Biochemist: The target is an OmpA-like domain-containing protein from Cytophagales: MKRITLLALLSLICHLSFAQKYKAVRVSIYFGGGSYYIDAEQRQDIVKAIESIKDLSKYQISITSHTDNIGGKEYNEWLSKMRSEAVLKQLIENEIKKNKVLIKDFGQDNPLHDNDSHSGRIRNRRVDLLFSPLNM

The starting design is a 94-residue minibinder: DAEKELDKGPDVYRKLAAKLKKDKESPAHKAVAAFHKIIDALKKPNGEKVLKKAVAELKKQIKKMKPEDRKLILKYQKIEAAQDVLDEKEKAKQ

Predicted structure:
């Protein structure tokens, strides 16, 4: 009876400790129209996010890229790919292997904000880099 | 004006996308990259070194292009500059 209660308590302590150690980390990188250049400040934001993670092997890494609707489907497919490749390059320079990274390039499809307003188009010119805990 | 210039865009973007998809090392690719570095550097207080390098690269790549590709890149640049003007006006309202 006390032995079973101790095992349940130890299991609970282990689960609480695991849950506290591993949190999702998100970095959003923004671009000017037509640009896929990451400025030094945003490059540092990526580095800081990587450094905040004690054990990258416990994380799935994903890159999702977006454009506004200026330029049409074919151009924006190319542009979103260039944006995700720019972020991937930063990860590789920080010792993350390409095969650890899932990439989804949306082009102008599935916009996060309203493309009919200038502020929405500005917010759509982005890449979202997400570090998600595995098994959570 | 900037809004009228954007209306000229769809044909320019279609033709440019076809060229950009062929070769990442093409003069068109490098010119597009350099142009946007110029735009970004103009907005930064410490951008002079980046600006000078990006302008030199843009000039270099334009010289490598066929005349029709040069015309296409120049039209693209005007449209993108117009978009940047409109974006900066929008940011200033906030």
């Amino acid at each position: 009876m006390k032995r079973i209660t101790l095992l349940a308590l130890l299991s609970l302590i282990c689960h609480l400790s695991f849950a506290q150690k591993y949190k999702a980390v998100r970095v959003s990188i923004y671009f000017g129209g037509g640009s896929y250049y990451i400025d030094a400040e945003q490059r540092q934001d990526i580095v800081k996010a990587i450094e905040s993670i004690k054990d990258l092997s416990k994380y799935q890494i994903s890159i999702t890229s977006h454009t506004d609707n200026i330029g049409g489907k074919e151009y924006n497919e190319w542009l979103s790919k260039m944006r995700s490749e720019a972020v991937l390059k930063q990860l590789i320079e920080n010792e993350i292997k390409k095969n650890k990274v899932l990439i989804k390039d949306f082009g102008q499809d599935n916009p996060l904000h309203d493309n009919d307003s200038h502020s929405g188009r500005i917010r759509n010119r982005r890449v979202d880099l997400l570090f998600s805990p595995l098994n959570m | 004006d900037a809004e009228k210039e954007l209306d000229k865009g769809p044909d320019v973007y279609r033709k440019l996308a076809a060229k950009l998809k062929k070769d990442k090392e093409s003069p068109a690719h490098k010119a597009v990259a350099a142009f946007h570095k110029i735009i970004d550097a103009l907005k930064k207080p410490n951008g002079e070194k980046v600006l000078k390098k990006a302008v030199a690269e843009l000039k270099k790549q334009i010289k490598k292009m066929k005349p029709e590709d040069r015309k296409l890149i120049l039209k693209y640049q005007k449209i993108e500059a117009a978009q940047d003007v409109l974006d900066e006006k929008e940011k200033a309202k906030q």

Where do they meet?

Structural biologist: Binder helices 1, 2 and 4 face the target's loops around G34 and I70, the helix carrying Y75 and W78, and a patch near H118. All structures and binding effects here are computed predictions, not measurements.

Biochemist: Binder L16, in helix 1, grazes target Y75. How would L16K change the interaction?

Structural biologist: It would weaken it greatly, the prediction says. No reliable pose emerges, perhaps because lysine puts a charge where hydrophobic packing is needed.

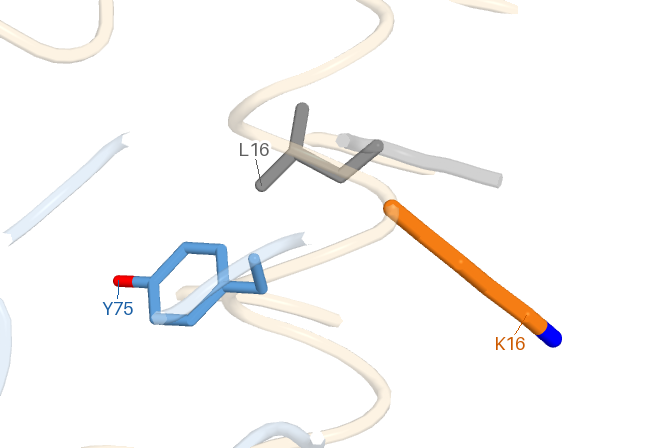
L16K overlaid on the earlier pose near target Y75, with the old side chain gray, the new one orange and target residues blue. In every panel, a dashed line is a polar contact in that particular model; the text counts only contacts that most of the models share.

Biochemist: Binder E80, in helix 4, hydrogen-bonds to the backbone of target G34. What does E80A do to the complex's strength?

Structural biologist: It is predicted to weaken it. Alanine only brushes target G33, and binder Y76 trades its hydrogen bond with target Y75 for one with G34. That rearrangement apparently fails to compensate.

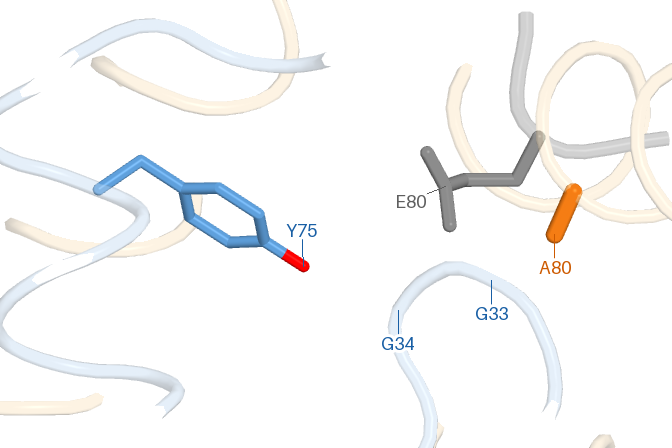
E80A with target G33, G34 and Y75.

Biochemist: Binder K91, in helix 4, lightly touches target I122. How does binding shift, if at all, with K91F?

Structural biologist: Predicted binding shifts sharply downward. The binder cannot be placed with confidence, which so slight an original contact doesn't explain.

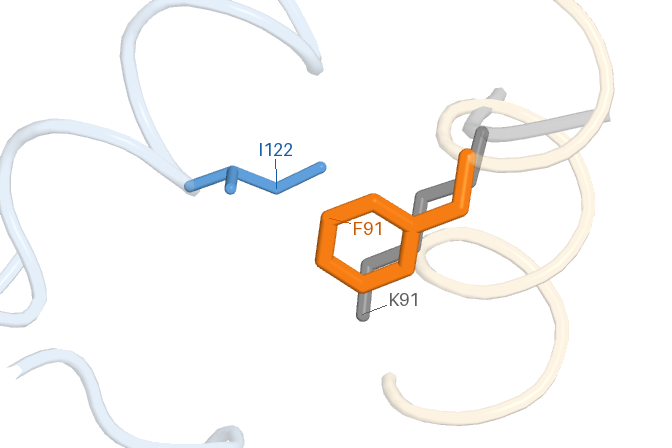
K91F with target I122.

Biochemist: Binder H29, in helix 2, rests against target W78 and hydrogen-bonds to it. How would H29A change the interaction?

Structural biologist: It is expected to weaken it severely. There is no dependable pose, plausibly because alanine supplies neither the ring nor the hydrogen bond.

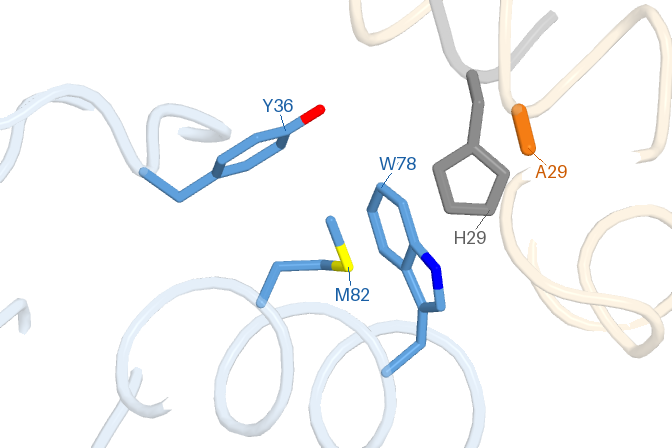
H29A with target Y36, W78 and M82.

Biochemist: Binder P10, in helix 1, has no consistent target contact. What does P10L do to the complex?

Structural biologist: It strengthens it in the prediction, making this design the current lead. Leucine grazes target G71 and G72, and replacing proline may also steady the helix.

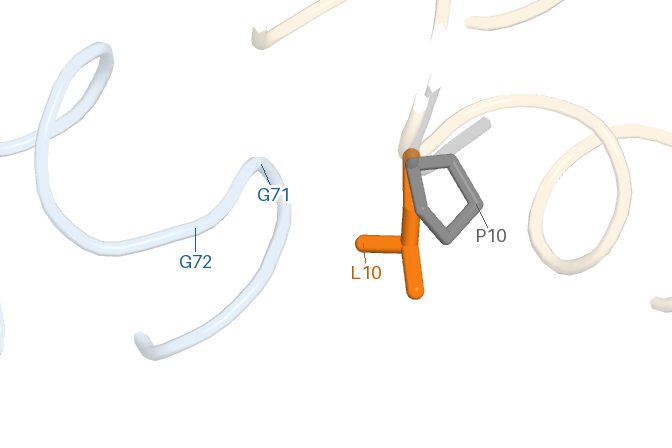
P10L with target G71 and G72.

Biochemist: Binder loop residue K44 forms a salt bridge with target D39, while E90, in helix 4, lies against target H118, S119 and I122. How does binding shift with K44L plus E90W?

Structural biologist: It is predicted to fall far below the current lead. Tryptophan keeps the same neighbours, but leucine loses the salt bridge. That loss may matter, though neither substitution is isolated here.

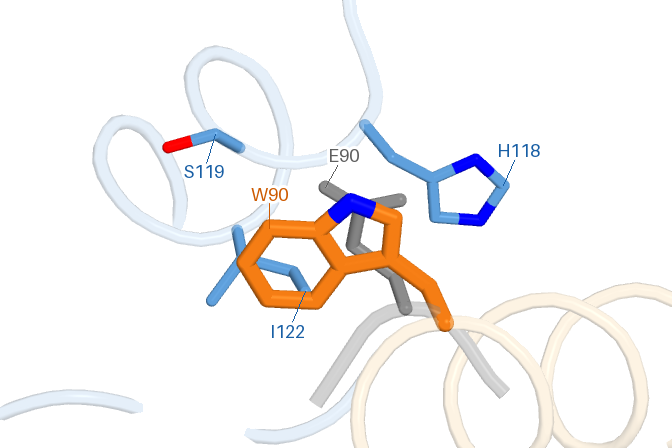
E90W with target H118, S119 and I122.

Biochemist: Binder H36, in helix 2, hydrogen-bonds to the target backbone at G33 and G34 and nestles against G34 and S35. How would H36F change the interaction?

Structural biologist: It would greatly weaken the modelled interaction. No convincing pose remains, suggesting that this loop needs histidine's polar nitrogens as well as a ring.

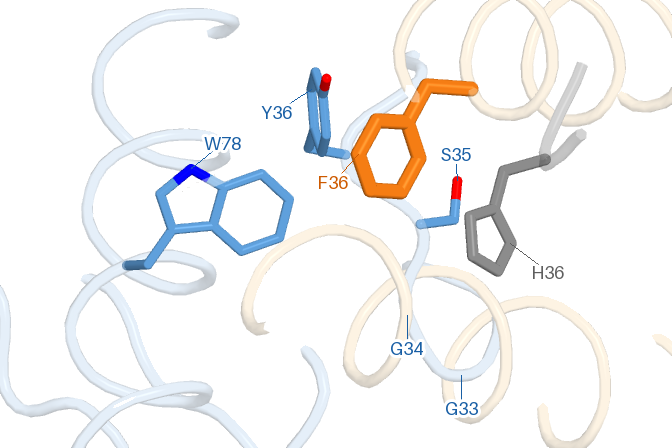
H36F overlaid on the earlier pose, with target G33, G34, S35, Y36 and W78.

Biochemist: Binder D40, in helix 2, touches target Y37 and sits near target D39. What does D40H do to the complex?

Structural biologist: It is predicted to strengthen it greatly, and joins P10L in the current lead. Histidine contacts both residues and hydrogen-bonds to D39, probably turning repulsion between two acids into a favorable pairing.

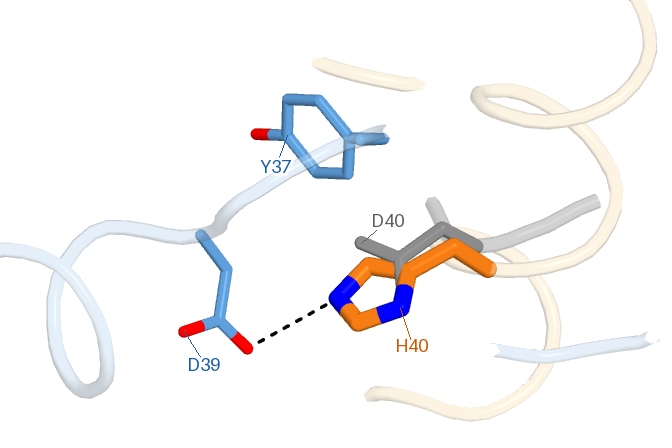
D40H with target Y37 and D39.

Biochemist: Binder H36 still bonds to the target's glycine pair, while binder E80 now only skims target G33, G34 and Y75. How does binding shift with H36N plus E80F?

Structural biologist: Computed binding shifts steeply downward. Asparagine hardly reaches G34, phenylalanine leans on G33, and the pose moves, with binder H29 losing contacts to target Y36 and W78. Shorter reach at 36, added bulk at 80, or both could be responsible.

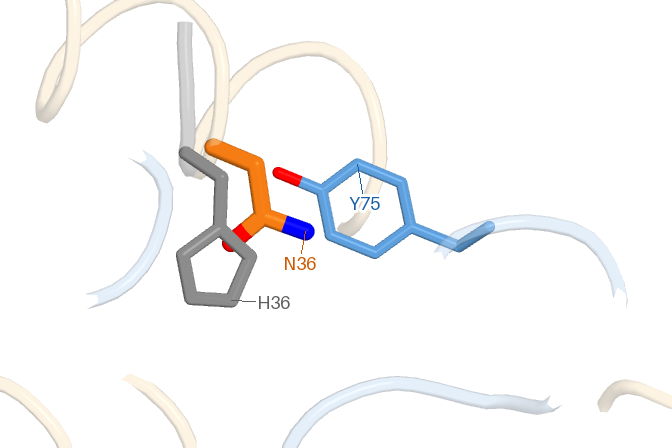
H36N near target Y75, with the old binder overlaid on the new pose.

Biochemist: In binder helix 1, Y13 covers target I70, G71 and Y75, and L20 meets target W78. How would Y13L with L20I change the interaction?

Structural biologist: The pair is expected to weaken it greatly. Placement becomes uncertain. These hydrophobic contacts may depend on exact shape, but the two effects can't be separated.

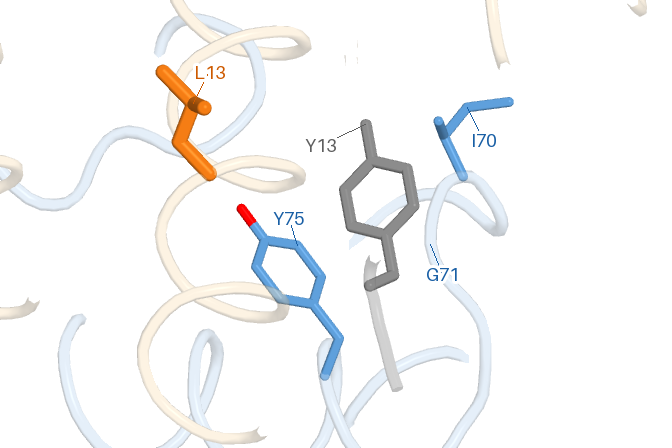
Y13L overlaid on the earlier pose, with target I70, G71 and Y75.

Biochemist: Binder L20 sits against target W78, and A33, in helix 2, grazes target Y36. What do L20G and A33L together do to the complex?

Structural biologist: They weaken it severely in the prediction, leaving no trustworthy pose. Glycine could cost packing and helix stability, while leucine could crowd Y36.

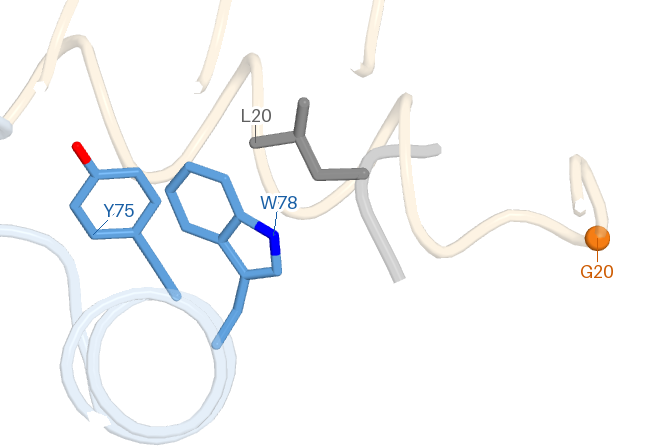
L20G overlaid on the earlier pose, with target Y75 and W78.

Biochemist: Binder A18, in helix 1, makes no lasting target contact. How does binding shift with A18L?

Structural biologist: Predicted binding doesn't shift appreciably, so the current lead stays. Leucine also makes no lasting contact, which probably explains it. Elsewhere, binder H29 gains a hydrogen bond to target W78, and binder Q83 loses contact with target I70.

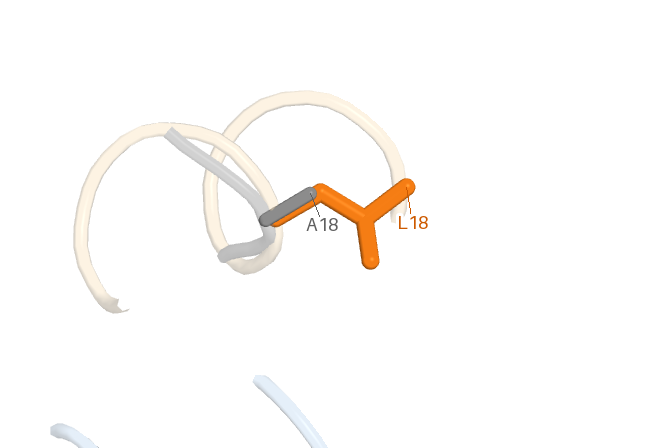
A18L, with no target residue close enough to draw.

Biochemist: Binder E90 now rests on target H118 and I122. How would E90L change the interaction?

Structural biologist: It would weaken the predicted interaction. Leucine retains only H118, and binder Q83 loses target I70. Glutamate's reach and polarity may suit this patch better.

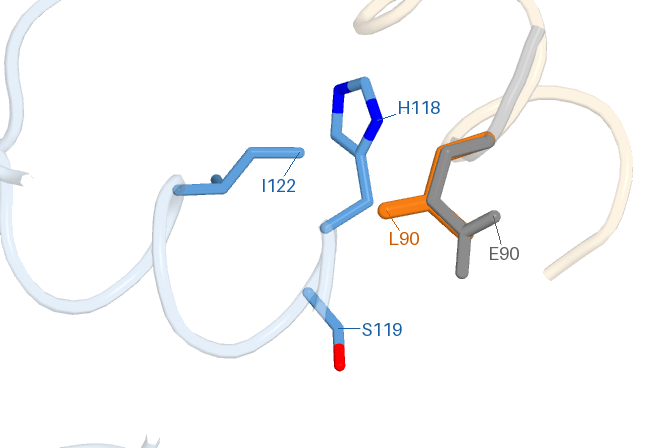
E90L with target H118, S119 and I122.

Biochemist: Binder Q83, in helix 4, contacts target I70. What does Q83L do to the complex?

Structural biologist: It is predicted to weaken it greatly, with no reliable pose. Glutamine's polar end may matter, since it hydrogen-bonds to target D68 in the starting design, but the I70 contact alone doesn't explain this.

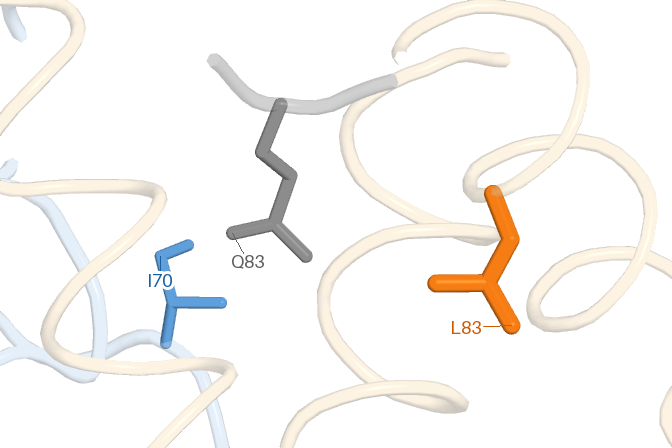
Q83L overlaid on the earlier pose, with target I70.

Biochemist: Binder A18 has no steady partner, and binder A33 just reaches target Y36. How does binding shift with A18L plus A33D?

Structural biologist: Modelled binding shifts upward, and both substitutions enter the current lead. Aspartate settles against Y36, while leucine still lacks a partner. Binder H29 gains its hydrogen bond to target W78, as with A18L alone. Since that design changes little overall, A33D probably supplies the gain through fuller contact.

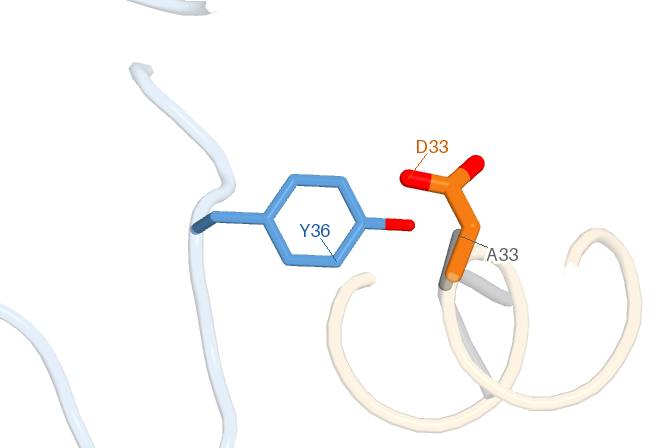
A33D with target Y36.

Biochemist: Binder loop residue K24 lies against target M82 and forms a salt bridge with target E85. How would K24M change the interaction?

Structural biologist: It is expected to weaken it, so lysine stays. Methionine keeps the M82 contact but loses the salt bridge, suggesting that the charge contributes.

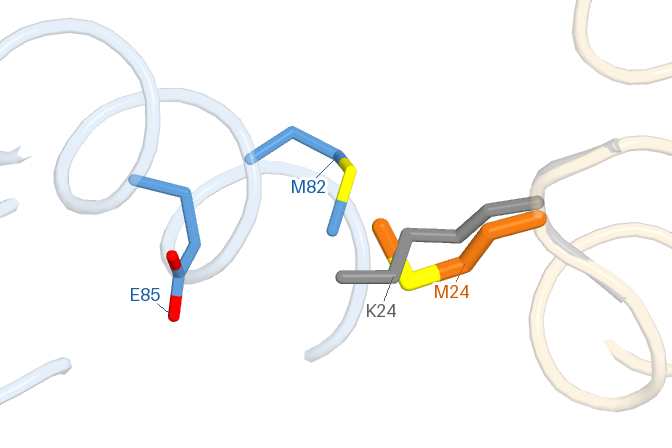
K24M with target M82 and E85.

Biochemist: Which design comes out best overall?

Structural biologist: The one carrying P10L, A18L, A33D and D40H, with a confidently modelled interface and far better predicted binding than the start: DAEKELDKGLDVYRKLALKLKKDKESPAHKAVDAFHKIIHALKKPNGEKVLKKAVAELKKQIKKMKPEDRKLILKYQKIEAAQDVLDEKEKAKQ

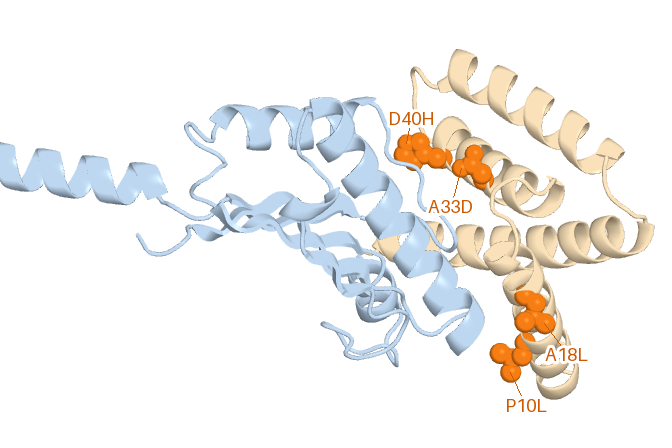
The final complex, with the target pale blue, the binder pale orange and side chains that differ from the start as orange spheres.

Biochemist: What does this target want from a binder?

Structural biologist: The predictions favor hydrophobic and aromatic side chains around target Y75 and W78, supplied by binder Y13, L16, L20 and Y76, with H29 adding a ring that can hydrogen-bond. The target's glycine loop suits polar partners for its backbone, binder H36 and E80. Target acids suit complementary neighbours: binder H40 and K44 at D39, K21 at E77, and K24 at E85. Binder D87 likewise pairs with target R125.

On the binder, the predictions also favor leucine at 10 and probably aspartate at 33. They argue against an acid at 40, lysine at 16, removing the hydrogen-bonding groups at 29, 36 or 80, and hydrophobic replacements like those tried at K24, Q83, E90 and K91.